# Exploring a minibinder interface on PSF2

Target, DNA replication complex GINS protein PSF2 from Protostomia (possibly one domain of it): MEAVEEEFLAEREHVQIIPNFSHDKLYLIAGDVGPFVAGIPCSVPLWLAVNLRQRGKCRLLPPAWMEAEALAAKKEEEMQTKVFTKMGSENYMAVAQLLLTTAPHDVPNAHLVRTLIKDIWDLRIAKLRSSVAEFIKQSGRHARLHHLTPMELHSVRPILPSALDQLLRLGAAASGAHNVSLNDSSMA

Starting binder, 64 residues: DDDDDDDDEELELAREFIDIFARYYRRYPEFFGEPQELIIRLSNGKTLYVRFDPNGNIVPEVLR

Predicted starting complex, target first:
């Protein structure tokens, strides 16, 4: 269920496409899509973009944050700090994987992009593991999870279940939820 | 009568949109609590109203 929810949320993100057809706007309860003008970029949900590309009806335009130069800069930025940097998307791994599997030829330098995405993921997972160790060592006083994505949190749950439960509660608080008390420093 | 080659291509495109939406809703059945509707305007001024049940099956609905 949780993995399916992450896929659902990622597929609701918008991406630019260049259609090879023209069609008036489509009306959905969740929001309109289009109009489509052949050769003109338009923004559509990822679930629609992927399906249109698979049917040969468009070319995908990767988001700016997914360009190789942007990812290389992001990787360097991530290496130079102990905190998490803001990713271009809360679903960056799922979006990148979907675009690279669906239309690798639409992604310039696709092999390099794939490598850079993996490197950024590995760096952030290593930081997460270090932050869990410090959180446990300091009795839960100093967890900083700002900018951590839900997918990254869920990817480490099987490895570190008890520490991850505490991180998930803190992640919910960082997103603005008021469900979690971080510490009680008055305890003896 | 609106039968010609341009109308056939437009209807084929509309059928593709309907199929895409149907497959999307079938993949995520727990995330759609209400009937979903797709509205497609054709170049001849007619409008298709396509309604989906929670299982992603099309409930027949024609011009309004």
């Amino acid at each position: 269920m949780e993995a399916v929810e992450e896929e659902f949320l990622a597929e609701r993100e918008h991406v630019q496409i260049i259609p090879n057809f023209s069609h008036d706007k489509l009306y959905l309860i969740a929001g309109d899509v289009g109009p489509f003008v052949a050769g003109i970029p338009c923004s559509v949900p990822l679930w629609l973009a992927v399906n249109l590309r698979q049917r040969g009806k468009c070319r995908l335009l990767p988001p700016a944050w997914m360009e190789a130069e942007a990812l290389a800069a992001k990787k360097e930025e991530e290496m130079q700090t102990k905190v998490f940097t803001k990713m271009g998307s809360e679903n960056y791994m799922a979006v990148a994987q979907l675009l690279l599997t669906t239309a690798p030829h639409d992604v310039p330098n696709a092999h390099l992009v794939r490598t850079l995405i993996k490197d950024i993921w590995d760096l952030r997972i290593a930081k997460l593991r270090s932050s869990v160790a410090e959180f446990i060592k300091q009795s839960g006083r100093h967890a900083r999870l700002h900018h951590l994505t839900p997918m990254e949190l869920h990817s480490v749950r099987p490895i570190l279940p008890s520490a991850l439960d505490q991180l998930l509660r803190l992640g919910a608080a960082a997103s603005g939820a008021h469900n979690v008390s971080l510490n009680d420093s008055s305890m003896a | 009568d609106d039968d010609d080659d341009d109308d056939d291509e437009e209807l084929e495109l509309a059928r593709e949109f309907i199929d895409i939406f149907a497959r999307y809703y079938r993949r995520y059945p727990e995330f759609f609590g209400e009937p979903q509707e797709l509205i497609i305007r054709l170049s001849n001024g007619k409008t298709l109203y396509v309604r989906f049940d929670p299982n992603g099956n099309i409930v027949p609905e024609v011009l309004r």

The target site includes a helix where F8 lies among glutamates, a largely hydrophobic surface around W47 and L48 bordered by R55, and a strand running from L26 to L28. The binder meets it with its first helix, the following loop and its first strand.

All structures and binding effects described here come from computation, not measurement. Each variant is made from the best design so far, the parent, and its change is kept only if it outperforms that parent.

## The binder's helix end and loop

What happens with R27F, near the end of the binder's helix?

Prediction: R27F is expected to hurt. The arginine forms a salt bridge with target E11, which phenylalanine cannot do. The variant has no reliable modelled placement, so blaming the lost charge pair is an inference.

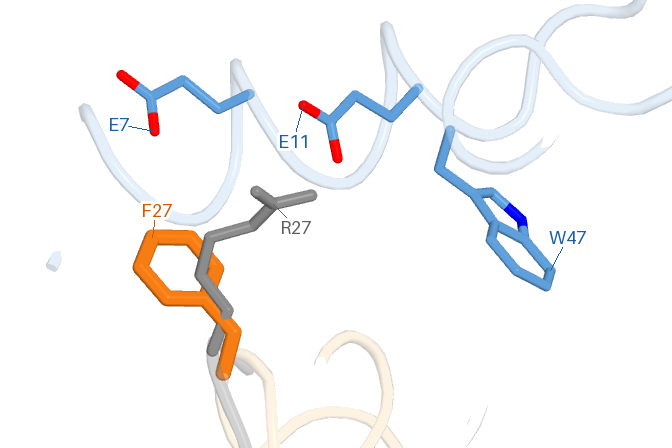
R27F near target E7, E11 and W47, with the old side chain gray, the new one orange and target residues blue. Dashes in these pictures mark polar contacts in a single prediction; some don't hold up in repeat predictions, and the text doesn't count them.

How does Y24K, a helical turn earlier, fare?

Prediction: Y24K underperforms in silico. Tyrosine rests against target F8 and W47. Lysine keeps the W47 contact and pairs with target E11, but leaves F8, while binder R27 loses its own bridge to E11. The variant seems to surrender aromatic packing merely to relocate a salt bridge.

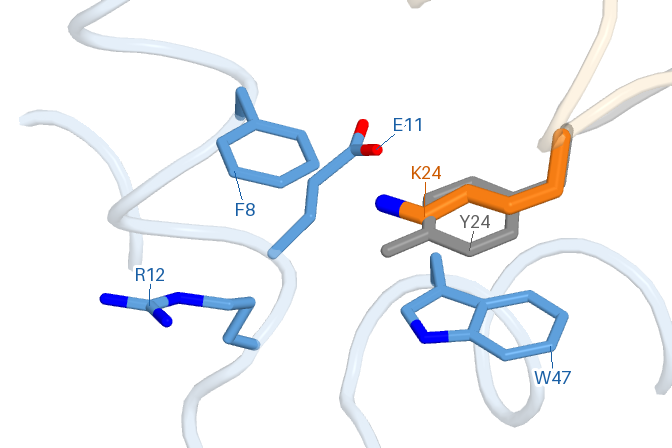
Y24K beside target F8, E11, R12 and W47.

What does Y28R do in the binder's loop?

Prediction: Y28R improves predicted binding, and this variant becomes the parent. Tyrosine touches target V4, E7, F8 and E11, hydrogen bonding to E11. Arginine stays against F8 and forms a salt bridge with target E5, plausibly a better match for this acidic helix.

Nearby, binder Y24 gains a hydrogen bond to the target F8 backbone, binder R27 reaches F8, and binder F31 trades target V4 for L9. Binder R23 loses its hydrogen bond to target N51.

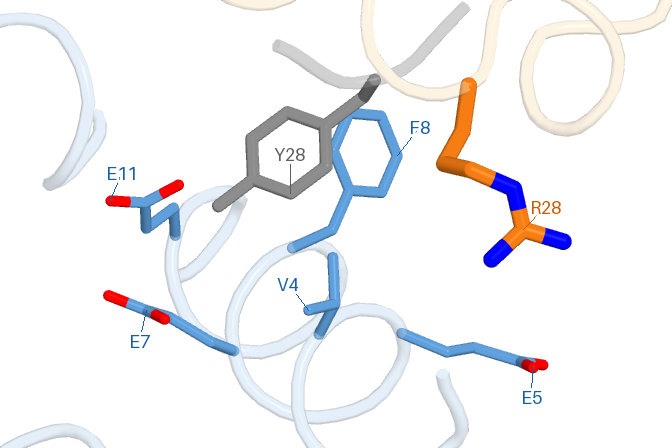
Y28R among target V4, E5, E7, F8 and E11.

What follows from reversing a loop charge with E30R?

Prediction: E30R reduces predicted binding. Neither side chain contacts the target steadily here, but binder Y24 loses its hydrogen bond to the target F8 backbone, suggesting an indirect effect.

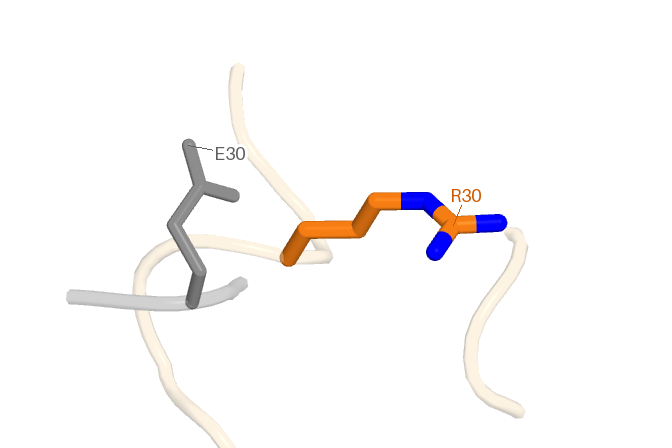
E30R, with no target residue close enough to draw.

How does a larger ring, F31W, fare in the loop?

Prediction: F31W is expected to hurt. Both rings lie against target E5, F8 and L9, but this position's backbone hydrogen bond to target R12 disappears, as does the binder Y24 hydrogen bond. The extra bulk may shift the loop, at a cost that new hydrogen bonds from binder R23 and R41 to target N51 and Y27, respectively, do not repay.

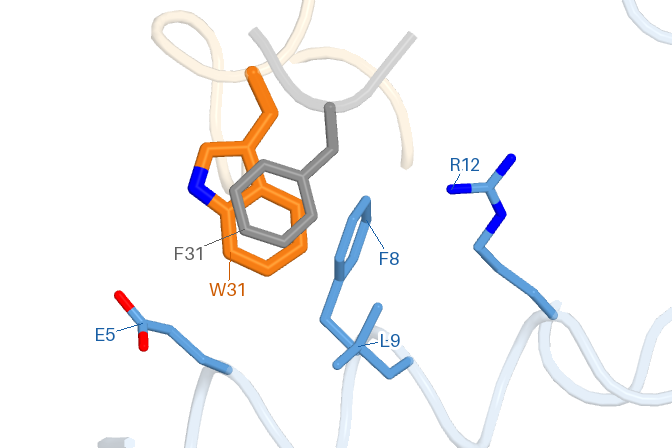
F31W against target E5, F8, L9 and R12.

## The binder's strand and helix face

What comes of shortening a strand side chain with E37D?

Prediction: E37D underperforms the parent in silico. Either acid only grazes target Y27, L28 and I29, so local contacts do not explain the result. Farther away, the binder Y24 hydrogen bond is again lost.

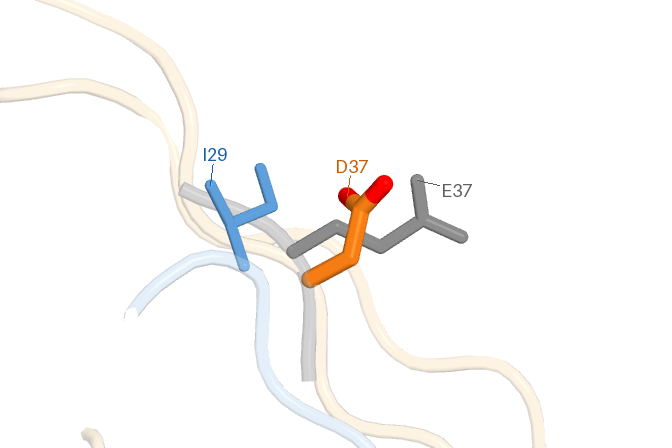
E37D near target I29.

What about R27Y, back on the helix?

Prediction: R27Y greatly reduces predicted binding. Arginine both leans on target F8 and pairs with target E11, whereas the tyrosine variant cannot be placed with confidence. Both aromatic replacements do poorly, suggesting that this position needs its positive charge.

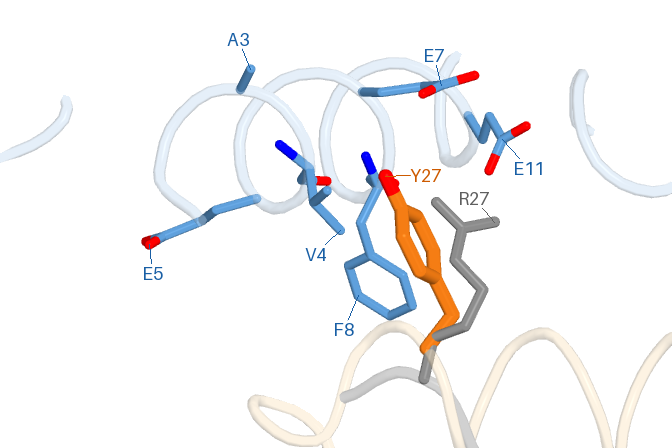
R27Y laid onto the parent's pose, near target residues including E7, F8 and E11.

How does Q36M affect the strand?

Prediction: Q36M is expected to hurt considerably. Glutamine brushes target I29 and A30, and methionine only skims target L28. Elsewhere, binder Y24 loses both its packing and its hydrogen bond with target F8, and binder F17 leaves target L48. Despite new contacts, such as binder F32 with target W47, the interface appears to settle less favorably.

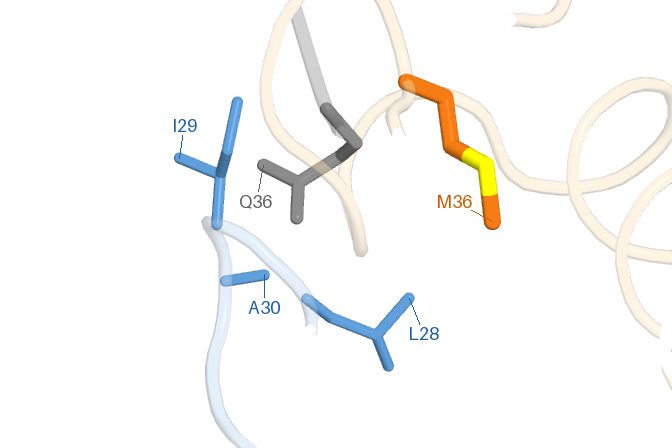
Q36M near target L28, I29 and A30.

What does F17L do on the helix face?

Prediction: With F17L, predicted binding is reduced. Phenylalanine occupies a pocket formed by target F21, H23, L26, F36, L48 and L52, of which leucine reaches only H23 and L26. The smaller side chain probably underfills the pocket, and new binder contacts with target I29 and A30 do not compensate.

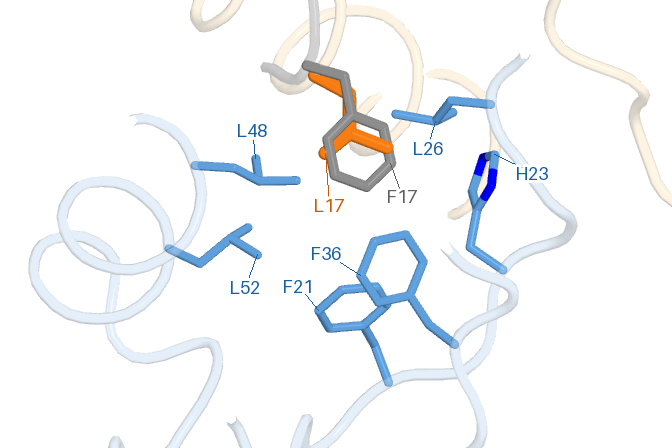
F17L among target F21, H23, L26, F36, L48 and L52.

What happens when I40F puts a ring on the strand?

Prediction: I40F underperforms by a wide margin in silico. Isoleucine sits against target L26, and phenylalanine keeps that contact while adding target H23. The contacts do not explain the drop, though the ring may be too bulky, or the strand may prefer beta-branched isoleucine.

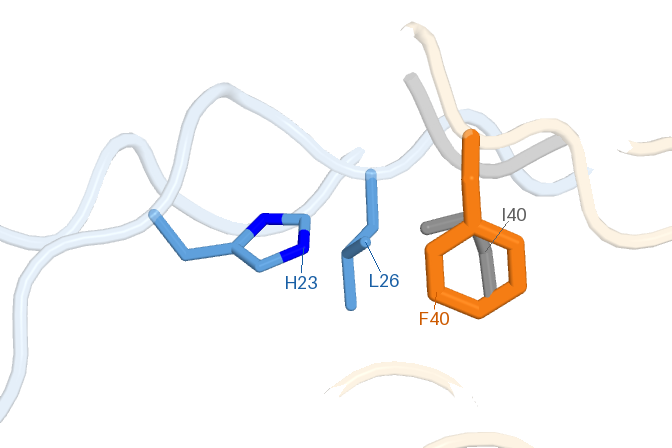
I40F beside target H23 and L26.

How does L42H fare farther along the strand?

Prediction: L42H is expected to hurt. Neither residue holds a lasting target contact, yet binder F17 loses target L52 and the binder Y24 hydrogen bond disappears. A more polar side chain may disturb the binder's own packing.

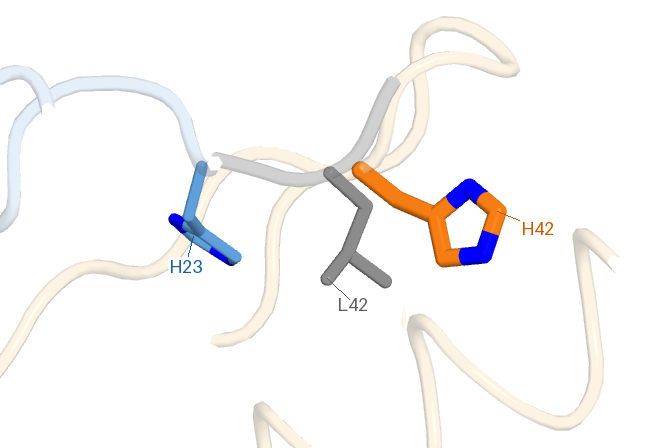
L42H near target H23.

## The binder's loops and helix centre

What is the effect of R28F in the loop?

Prediction: R28F lowers predicted binding. Phenylalanine touches target V4, E7 and F8 but gives up the salt bridge to target E5. Binder F31 moves from target L9 back to V4, and the binder Y24 hydrogen bond goes. A new bridge from binder R27 to target E7 is apparently no substitute.

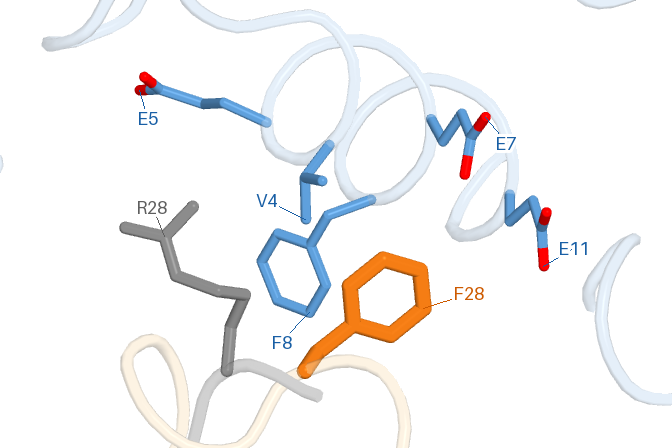
R28F among target V4, E5, E7, F8 and E11.

What does I20Y do within the helix?

Prediction: I20Y is expected to hurt severely. Isoleucine nestles among target W47, L48, N51 and R55. Tyrosine may be too large for that space, but the variant yields no dependable pose in which to check this.

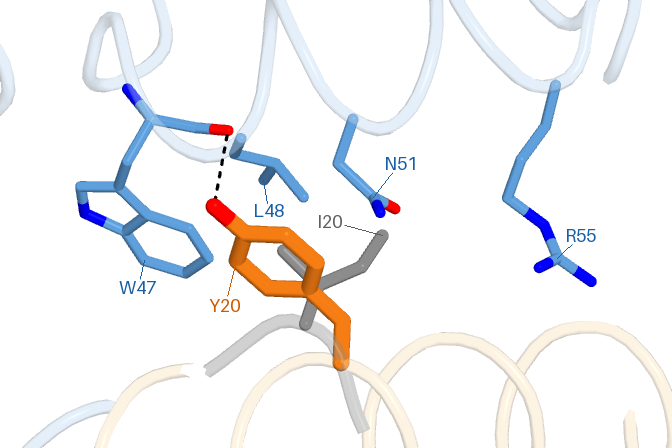
I20Y beside target W47, L48, N51 and R55.

How does S43K fare in the loop after the strand?

Prediction: S43K outperforms in silico and joins Y28R in the new parent. Neither serine nor lysine steadily touches the target, although binder Q36 now rests on target I29. Direct contacts leave the gain unexplained; the added charge or a shift in the strand might contribute.

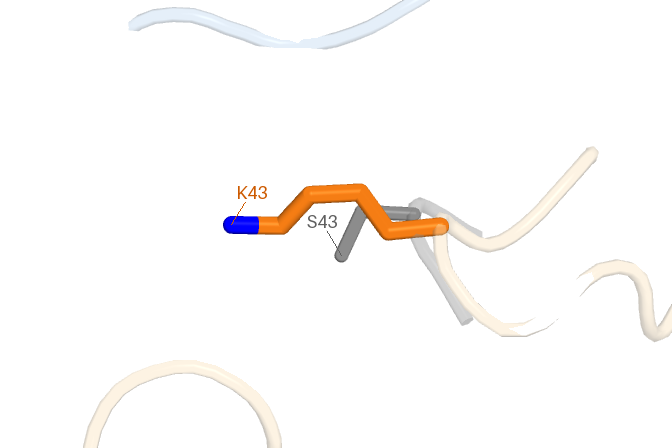
S43K, with no target residue near enough to show.

What does E30R do in this parent?

Prediction: E30R sharply reduces predicted binding. The position again has no stable target contact before or after. Binder L38 gains target L26, but binder F17 loses target L52, and binder Y24 loses its hydrogen bond and its packing against target E11. The glutamate may help organize a loop close to binder R27 and R28, where another arginine could be repelled.

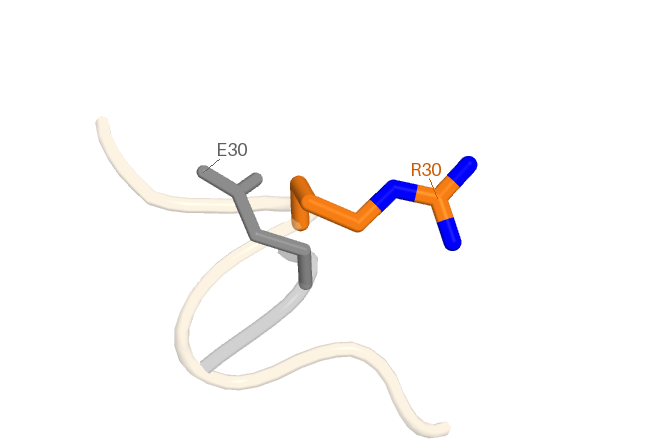
E30R, with no target residue within drawing range.

And what about restoring the starting residue with R28Y?

Prediction: R28Y strongly underperforms in silico. Tyrosine recovers its original contacts, including the hydrogen bond to target E11, but the bridge to target E5 is gone. Binder Y24 also lets go of target F8, and binder F17 of target L52. As with phenylalanine, ring packing seems a poor exchange for the charge pair.

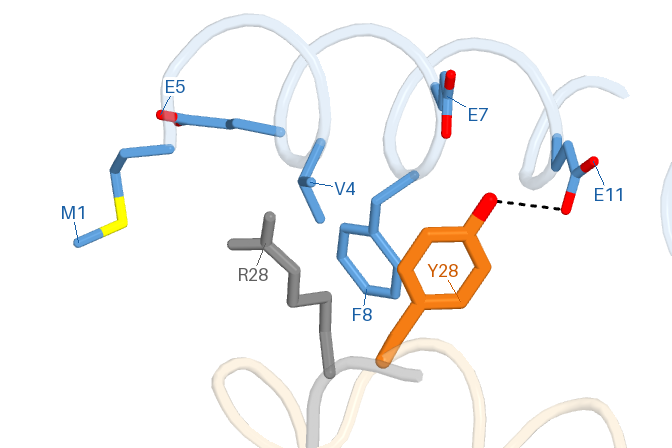
R28Y near target residues including V4, E5, E7, F8 and E11.

## The whole interface

The best design carries Y28R + S43K. It far outperforms the starting binder in silico, and its interface is modelled with confidence.

Final binder: DDDDDDDDEELELAREFIDIFARYYRRRPEFFGEPQELIIRLKNGKTLYVRFDPNGNIVPEVLR

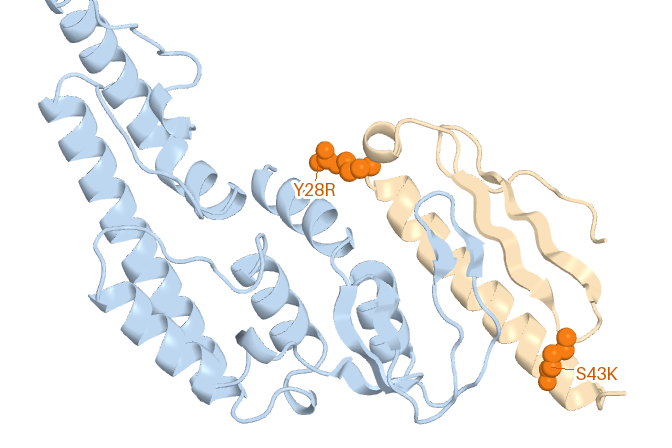
The final complex, with the target pale blue, the binder pale orange and the side chains changed by Y28R + S43K as orange spheres.

The predictions favor a closely fitted hydrophobic centre: a phenylalanine ring at binder position 17 and compact isoleucines at 20 and 40. The binder's strand pairs through the I39 backbone with target Y27, and binder E16 and D19 meet the basic rim at target R55 and K57, though no variant tests these residues.

Around target F8, the predictions favor aromatic Y24 and F31 on the binder, with arginines at 27 and 28 pairing with target E11 and E5. At the binder's periphery, they favor K43 and keeping E30, Q36, E37 and L42. They argue against replacing either arginine with a ring, enlarging binder positions 20, 31 or 40, shrinking 17, or assuming that a residue with little target contact is free to change.